# Shaping a minibinder for a Phytophthora PX domain protein

A phenylalanine stands out in this binding site, set on a target helix between an arginine and a serine. Nearby lie a turn between two strands and a stretch rich in basic residues. The target is a PX domain-containing protein from Phytophthora kernoviae, and the binder is a 94-residue helical miniprotein.

Target sequence: MKVMRRFFSKNVTGHVIEENGVVYYTVEATEGEGSFKKRFSEFKALVVELGNPKTLPALPNSGLTSKVRGKHNPELIKERETQLGVVLNAIGNDSELAEKEAFKKFIE

Starting binder: NEEEEEPIDYNFEDDPDLNIILEELYAMGQVYFANWIIRKIKLAREHPEKRKEIYDKIIKAFDAYIEDAEDEGEYEEAASYREKKEKIKKLRDQ

The two are predicted to dock like this:
Amino acid sequence: MKVMRRFFSKNVTGHVIEENGVVYYTVEATEGEGSFKKRFSEFKALVVELGNPKTLPALPNSGLTSKVRGKHNPELIKERETQLGVVLNAIGNDSELAEKEAFKKFIE
Amino acid sequence: NEEEEEPIDYNFEDDPDLNIILEELYAMGQVYFANWIIRKIKLAREHPEKRKEIYDKIIKAFDAYIEDAEDEGEYEEAASYREKKEKIKKLRDQ
């Protein structure tokens, strides 16, 4: 028996560094229009509200290297973009998690 | 390009706590944040009527840094931002 799921098609495509240094990650639809930006803490809040499911990939961690390379190192930020995108798509392609109100509001 | 800023020159001789805050932010790798604070303090000194509004913006930015640090599990870093935030609040209220 096949499980029918909705296709989720949004990606973390970039970032914006505000003048004060706060980093926002840009989320865009893979097809069509629509984009929004979220801070790391907003991704964390989503995962917490979903119950910290153990089936999800880990959120990126800061680690010692962020202090050595600097908080705005382009490679560090790119690593975070990639991993946040992986987590977001894991949620969106999970038939139970994708229907939760917390996720629906996050992607509006 | 704001992503690769270098530390900018400053000396707030009349406020040694501010100088300490900025040096520690640079040591924590927060070059953009430290540079932005310097620009805001200079602006507040040029426009005293906006000083409280400008300091409130600095304080709000510390809240974002604290929140992100805590959510990353960097509790010592977050505590450092909290200490600095409280010092900035005292400066605002002078």

None of these binders has been made or assayed; every structure and binding effect is a prediction. Each variant is compared with the baseline, the best design so far. Residues belong to the binder unless marked as the target's.

## Glu3→Leu + Phe33→Gln

Q: What follows from a greasier N-terminal loop and a more polar helix 2?

A: Predicted affinity holds steady. Glu3 only grazes target His72, and leucine finds no lasting partner. Gln33, like the phenylalanine, stays at the fringe near target Asn20, so there seems little to lose.

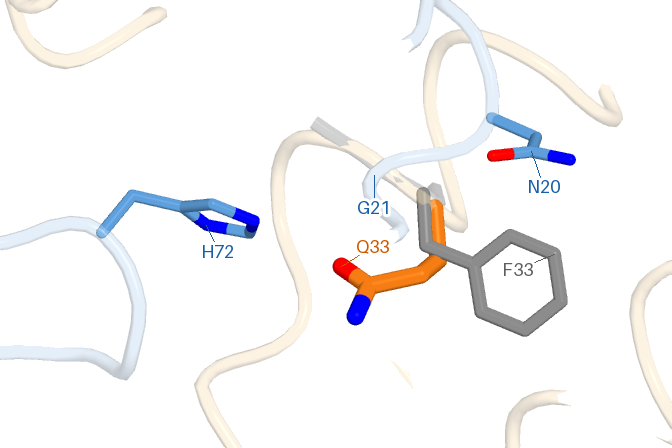
Phe33→Gln beside target Asn20, Gly21 and His72, with the old side chain gray, the new one orange and target residues blue. In every panel, a dashed line is a polar contact in that particular model; the text counts only contacts that most of the models share.

## Met28→Ala + Tyr32→Phe + Glu67→Leu + Glu72→Arg

Q: How do substitutions across helices 1 to 3 fare together?

A: The variant underperforms in silico and cannot be placed reliably. In the baseline, Glu67 pairs with target Arg39 and Glu72 with target Arg80. Removing both acids and bringing arginine toward a basic surface is a plausible cause, though the changes at 28 and 32 may contribute.

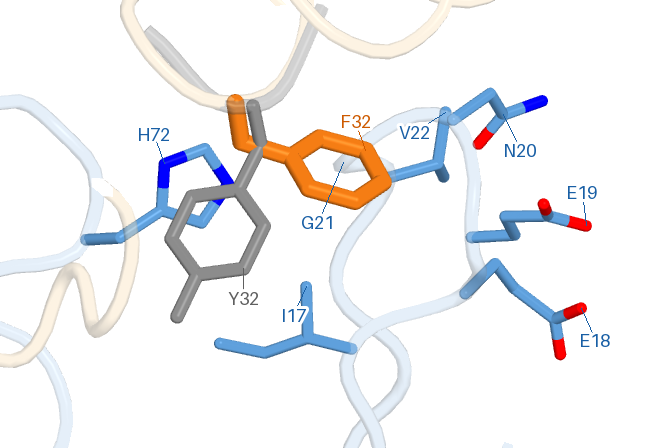
Tyr32→Phe near target Ile17 through Val22 and His72, with the variant laid onto the earlier pose.

## Pro16→Glu + Gln30→Arg + Ala64→Glu + Glu72→Asp

Q: What does rearranging the binder's charges do?

A: It is predicted to be harmless, though the pose shifts. Asp72 keeps the salt bridge to target Arg80 and adds one to target Lys71, while Glu64 hydrogen-bonds to target Tyr24. Arg30, however, puts positive charge beside that same lysine, so gains and costs may cancel. Position 16 stays out of contact.

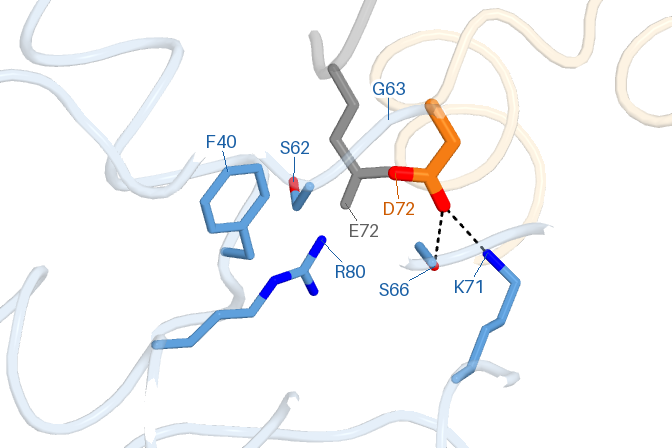
Glu72→Asp among target Phe40, Ser62, Gly63, Ser66, Lys71 and Arg80.

## Asp71→Ala

Q: What happens when this helix 3 acid shrinks to a methyl group?

A: Predicted affinity increases sharply, and this variant becomes the baseline. Alanine lies against target Phe40, Ser41 and Lys44 just as aspartate did, but gives up the hydrogen bond to the serine. Burying a carboxylate beside an aromatic ring probably costs more in lost hydration than that bond repays.

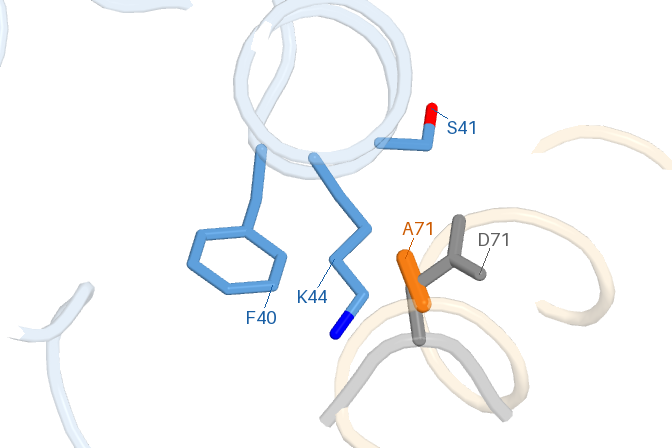
Asp71→Ala against target Phe40, Ser41 and Lys44.

## Tyr26→Arg

Q: Does a positive charge here on helix 1 matter?

A: The design performs about the same in silico. Neither side chain keeps contact with the target, which likely explains the indifference.

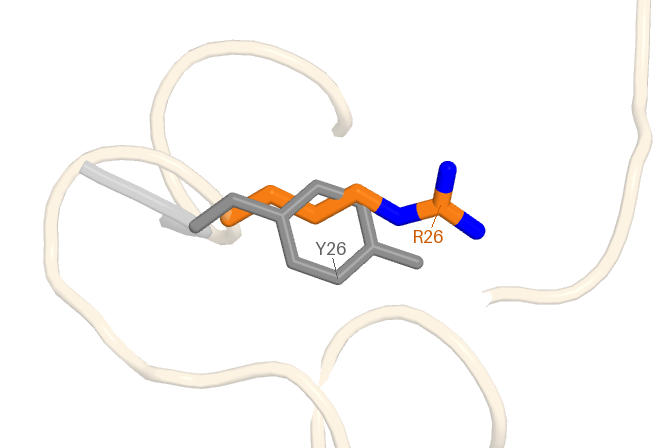
Tyr26→Arg, with no target residue close enough to draw.

## Met28→Leu

Q: How does a branched hydrophobe on helix 1 compare with a flexible one?

A: The swap is predicted to be harmless. Both residues merely brush target Lys71, so the baseline keeps methionine.

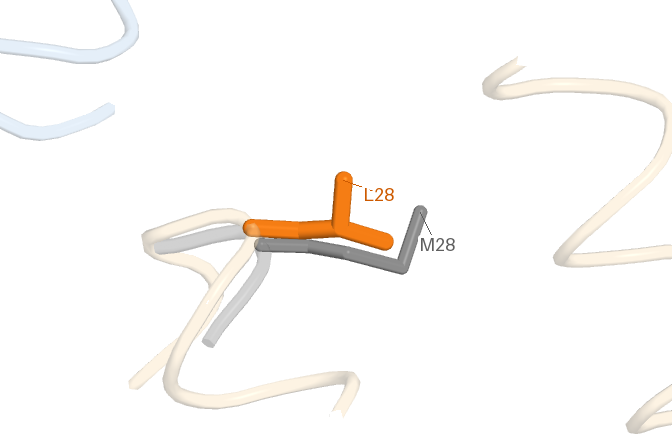
Met28→Leu, with no target residue near enough to show.

## Phe33→Tyr + Ala61→Thr

Q: What comes of adding hydroxyl groups on helices 2 and 3?

A: Predicted binding is essentially unchanged. Tyr33 settles against target Gly21 and His72, and Thr61 touches target Asn20 as alanine did. Backbone hydrogen bonds to target Gly21 and Arg39 disappear elsewhere, perhaps offsetting the added packing.

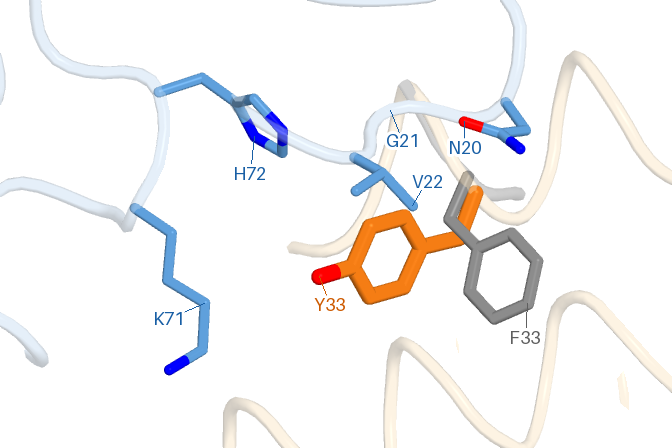
Phe33→Tyr near target Asn20, Gly21, Val22, Lys71 and His72.

## Ala61→Asp + Tyr65→Leu

Q: How does helix 3 respond to a new acid and an aliphatic residue one turn along?

A: The pair is predicted to weaken binding. Tyr65 covers target Gly21 and Val22 and hydrogen-bonds to the backbone of target Asn20 and Gly21; leucine scarcely reaches the valine. Asp61 gains a hydrogen bond to target Asn20. The missing ring is the likelier cause, but neither substitution is tested alone.

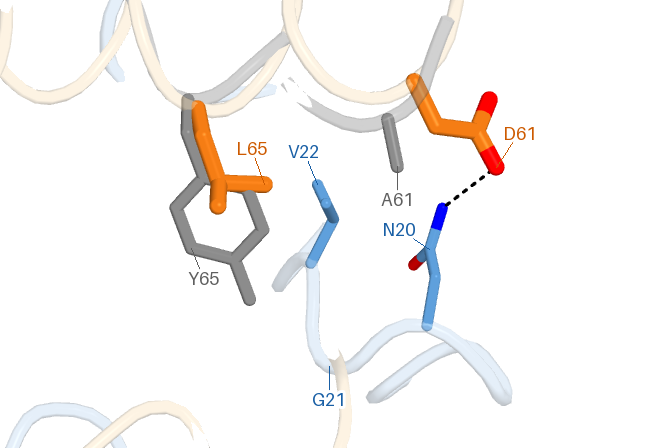
Tyr65→Leu and Ala61→Asp beside target Asn20, Gly21 and Val22.

## Glu4→Tyr + Tyr65→Phe

Q: What if the N-terminal loop gains a ring while position 65 sheds its hydroxyl?

A: Predicted affinity stays level, and the baseline stands. Phe65 loses the hydrogen bonds but still covers target Gly21 and Val22, suggesting that the ring matters more than the hydroxyl. Tyr4 leans on target His72 and Pro74, however, and could mask a small cost.

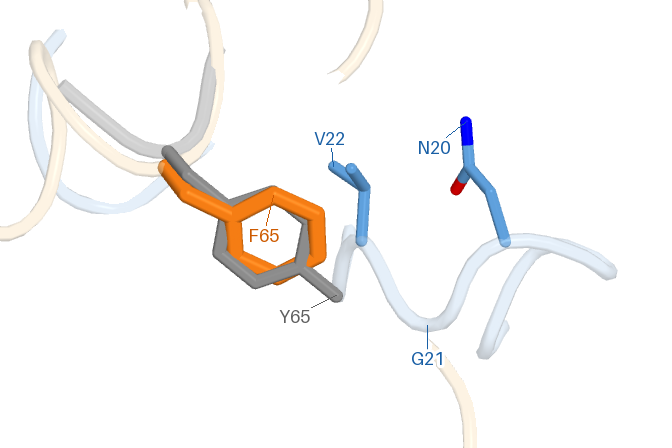
Tyr65→Phe beside target Asn20, Gly21 and Val22.

## Ala61→Arg + Tyr65→Leu + Glu72→Met + Glu74→Tyr

Q: What results from remodeling helix 3 and the following loop?

A: The variant underperforms badly in silico, with no dependable binding mode. It removes the ring at 65, the acid that pairs with target Arg80, and the acid that hydrogen-bonds to target Ser62, while enlarging position 61. Their separate costs cannot be resolved.

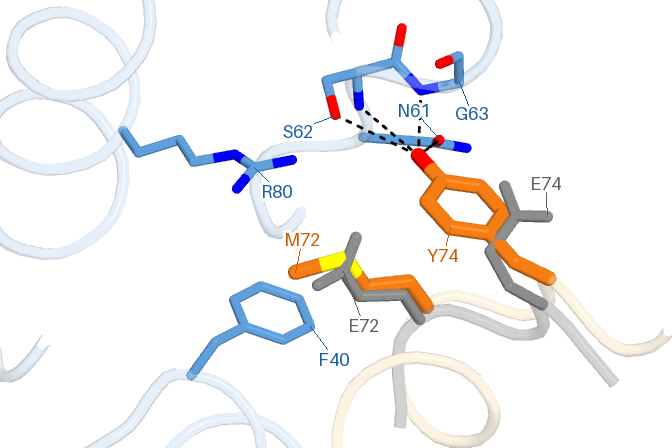
Glu74→Tyr and Glu72→Met near target Phe40, Asn61, Ser62, Gly63 and Arg80.

## Tyr32→Asn + Tyr65→Leu

Q: What happens when helices 2 and 3 each trade a tyrosine for something smaller?

A: Predicted affinity decreases steeply. Tyr32 spans target Ile17, Gly21 and His72, whereas asparagine reaches only the histidine. Leu65 retains only target Val22. Glycine has no side chain, so flat rings can lie close against it, and losing both probably leaves the target's turn poorly covered.

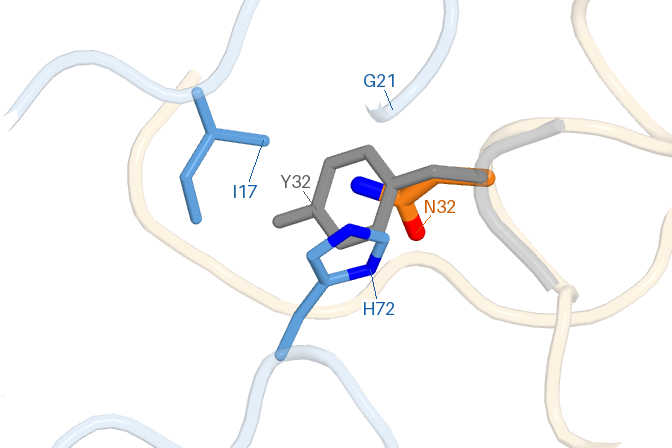
Tyr32→Asn near target Ile17, Gly21 and His72.

## Tyr65→Arg

Q: How does a long, charged side chain serve at this helix 3 position?

A: It is predicted to be very harmful, and no trustworthy pose emerges. This lone substitution shows that position 65 is sensitive. Arginine presumably suits the uncharged patch at target Gly21 and Val22 much less than an aromatic ring does.

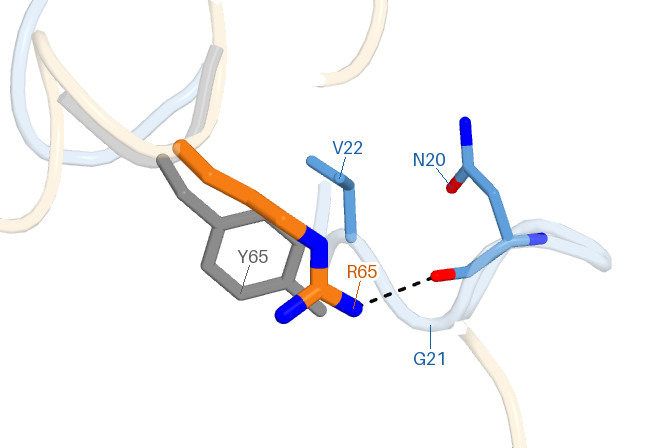
Tyr65→Arg beside target Asn20, Gly21 and Val22.

## Tyr65→Phe + Ala71→Glu

Q: What do phenylalanine and glutamate do together on helix 3?

A: They are predicted to weaken binding greatly. Phe65 still covers target Gly21 and Val22, and Glu71 touches target Phe40, Ser41 and Lys44 without forming a salt bridge. Because Phe65 was tolerated in an earlier variant, suspicion falls on returning a carboxylate to position 71.

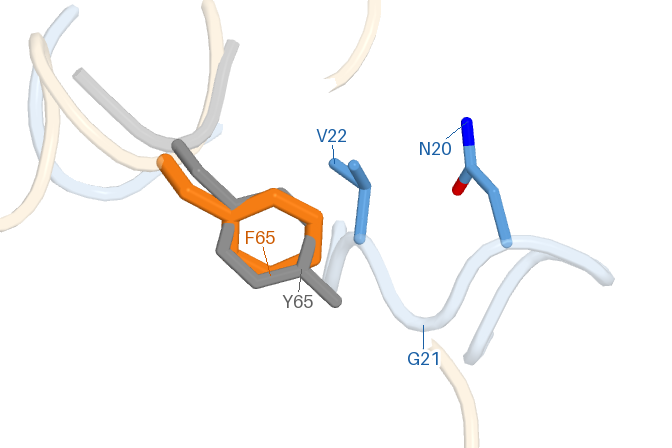
Tyr65→Phe next to target Asn20, Gly21 and Val22.

## Ala71→Asn

Q: How does a neutral amide compare with alanine on helix 3?

A: It underperforms by a wide margin in silico. Asn71 hydrogen-bonds to target Ser41 but loses contact with target Phe40, and Asp68 loses its bond to that serine's backbone. Charge therefore cannot be the whole story: the spot appears to prefer something small and nonpolar.

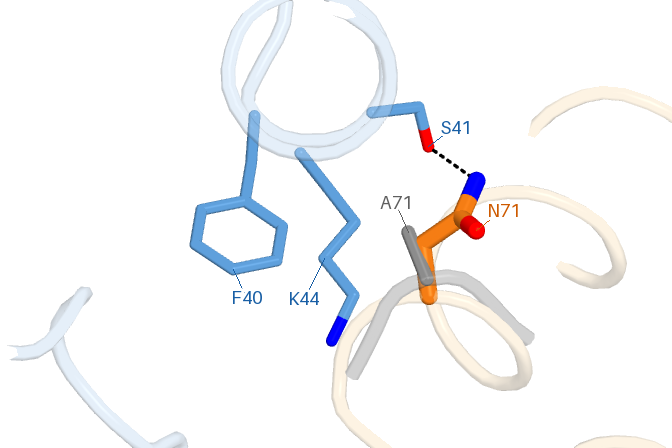
Ala71→Asn against target Phe40, Ser41 and Lys44.

## Gln30→Glu + Val31→His + Trp36→Phe + Lys42→Arg

Q: What comes of these changes in and just before helix 2?

A: Predicted affinity increases, and all four enter the baseline. Glu30 adds a salt bridge with target Lys71 to the contact glutamine made. Phe36 rests on target Glu19 and Asn20 as tryptophan did, and binder Arg39 now pairs with target Glu19. His31 and Arg42 have no steady partners. The new charge pairs may explain the gain, though no substitution is isolated.

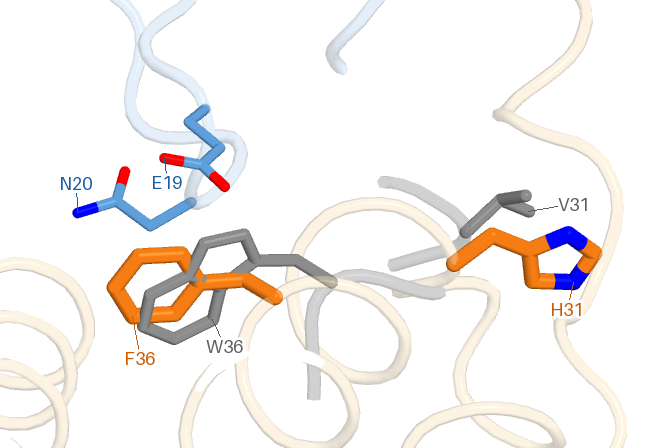
Trp36→Phe and Val31→His, shown with target Glu19 and Asn20.

## Phe36→Tyr + Ile59→Leu

Q: Do conservative swaps on helices 2 and 3 register?

A: They are predicted to be harmless, and the baseline is retained. Tyr36 keeps the contacts with target Glu19 and Asn20, while position 59 stays off the interface. Position 36 seems to accept various aromatic rings.

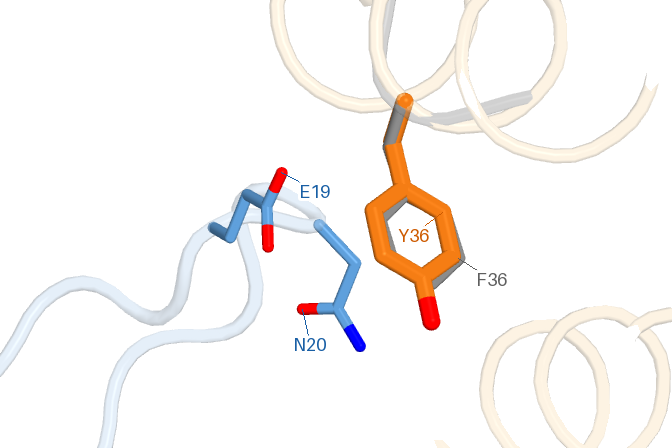
Phe36→Tyr beside target Glu19 and Asn20.

## Phe36→Leu + Arg39→Asn

Q: What if helix 2 exchanges a ring and a charge for smaller groups?

A: Predicted affinity decreases markedly. Leu36 touches target Asn20 but no longer target Glu19, and Asn39 cannot replace the salt bridge to that glutamate. Tyr32 also slips off target Ile17. Both substitutions release the same target residue, so either or both could be responsible.

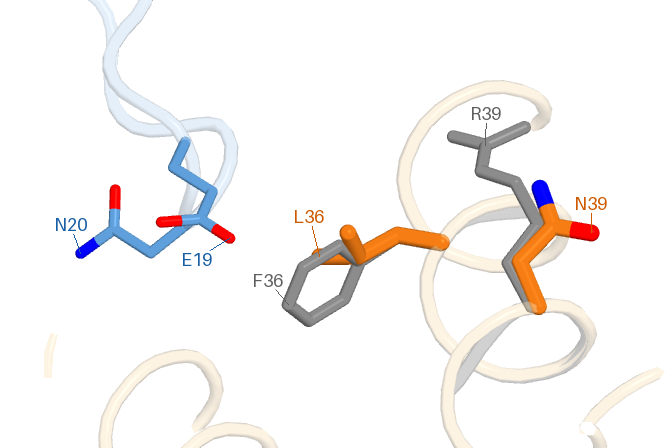
Phe36→Leu and Arg39→Asn near target Glu19 and Asn20, with the old binder laid onto the new pose.

## Tyr32→Gly + Phe33→Ala + Ala64→Ile + Ala71→Glu

Q: How does the design fare with less bulk on helix 2 and more on helix 3?

A: The combination is predicted to be harmful. Gly32 forfeits tyrosine's contacts with target Ile17, Gly21 and His72, and Glu71 loses touch with target Phe40. Ala33 stays peripheral, while Ile64 keeps alanine's partners, target Val22 and Arg39. Positions 32 and 71 are the likeliest causes, despite a new salt bridge from Lys40 to target Glu19.

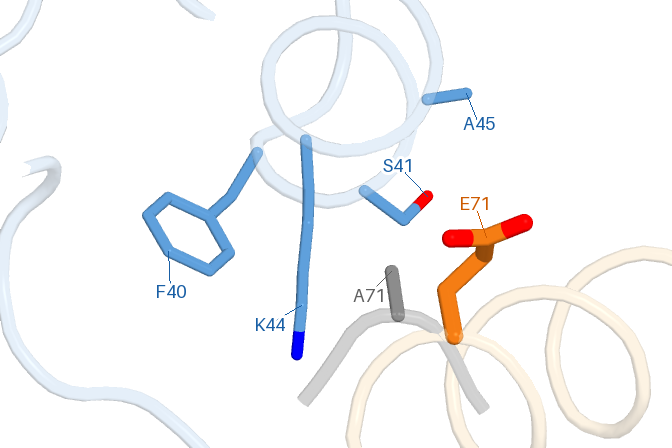
Ala71→Glu among target Phe40, Ser41, Lys44 and Ala45.

## Glu74→His + Glu77→Asp

Q: What follows from altering the loop after helix 3 along with helix 4?

A: The variant outperforms the baseline in silico, and both substitutions are kept. Glu74 paired with target Lys67; Asp77 now takes that role, where Glu77 made only glancing contact. His74 nestles against target Gly63, Ser66 and Lys67, hydrogen-bonding to the glycine backbone and the serine. The pair seems to add a close polar fit while preserving the salt bridge.

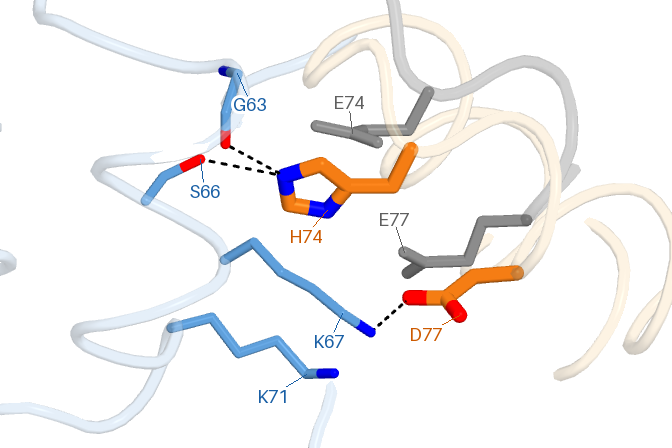
Glu74→His and Glu77→Asp near target Gly63, Ser66, Lys67 and Lys71.

## The resulting design

That last variant is the best overall, far outperforming the start in silico with a confidently modelled interface. It carries Gln30→Glu + Val31→His + Trp36→Phe + Lys42→Arg + Asp71→Ala + Glu74→His + Glu77→Asp.

Final binder: NEEEEEPIDYNFEDDPDLNIILEELYAMGEHYFANFIIRKIRLAREHPEKRKEIYDKIIKAFDAYIEDAEAEGHYEDAASYREKKEKIKKLRDQ

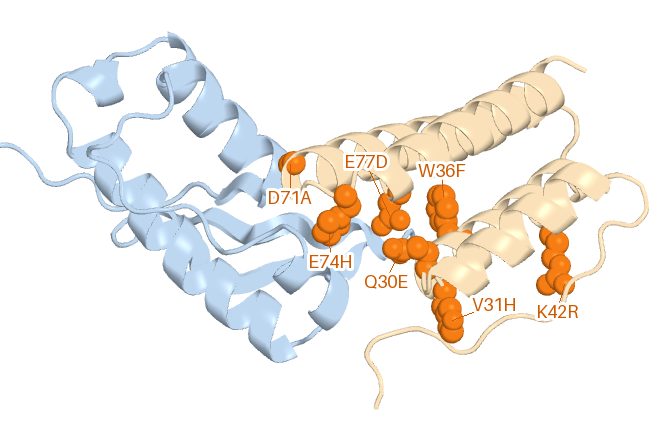
The final complex, with the target pale blue, the binder pale orange and side chains that differ from the start as orange spheres.

## What this target wants

The predictions favor a small, nonpolar side chain at binder position 71, against target Phe40: alanine beats both aspartate and asparagine in direct comparisons. They also favor aromatic rings at 32, 36 and 65 around the target's turn from Ile17 to Val22, although only position 65 is probed alone.

Around these contacts, the favored design matches charges. Glu30 meets target Lys71, Glu67 and Asp68 meet target Arg39, Glu72 meets target Arg80, and Asp77 meets target Lys67. Binder Arg39 answers target Glu19, and His74 supplies hydrogen bonds at target Gly63 and Ser66. Positions 26, 28 and 59 tolerate the conservative or surface changes tried.

The predictions argue against larger polar residues at 71, arginine at 65, and combinations that strip away the aromatic rings or the acid at 72. An extra hydrogen bond does not guarantee higher predicted affinity, especially where it replaces a snug nonpolar contact.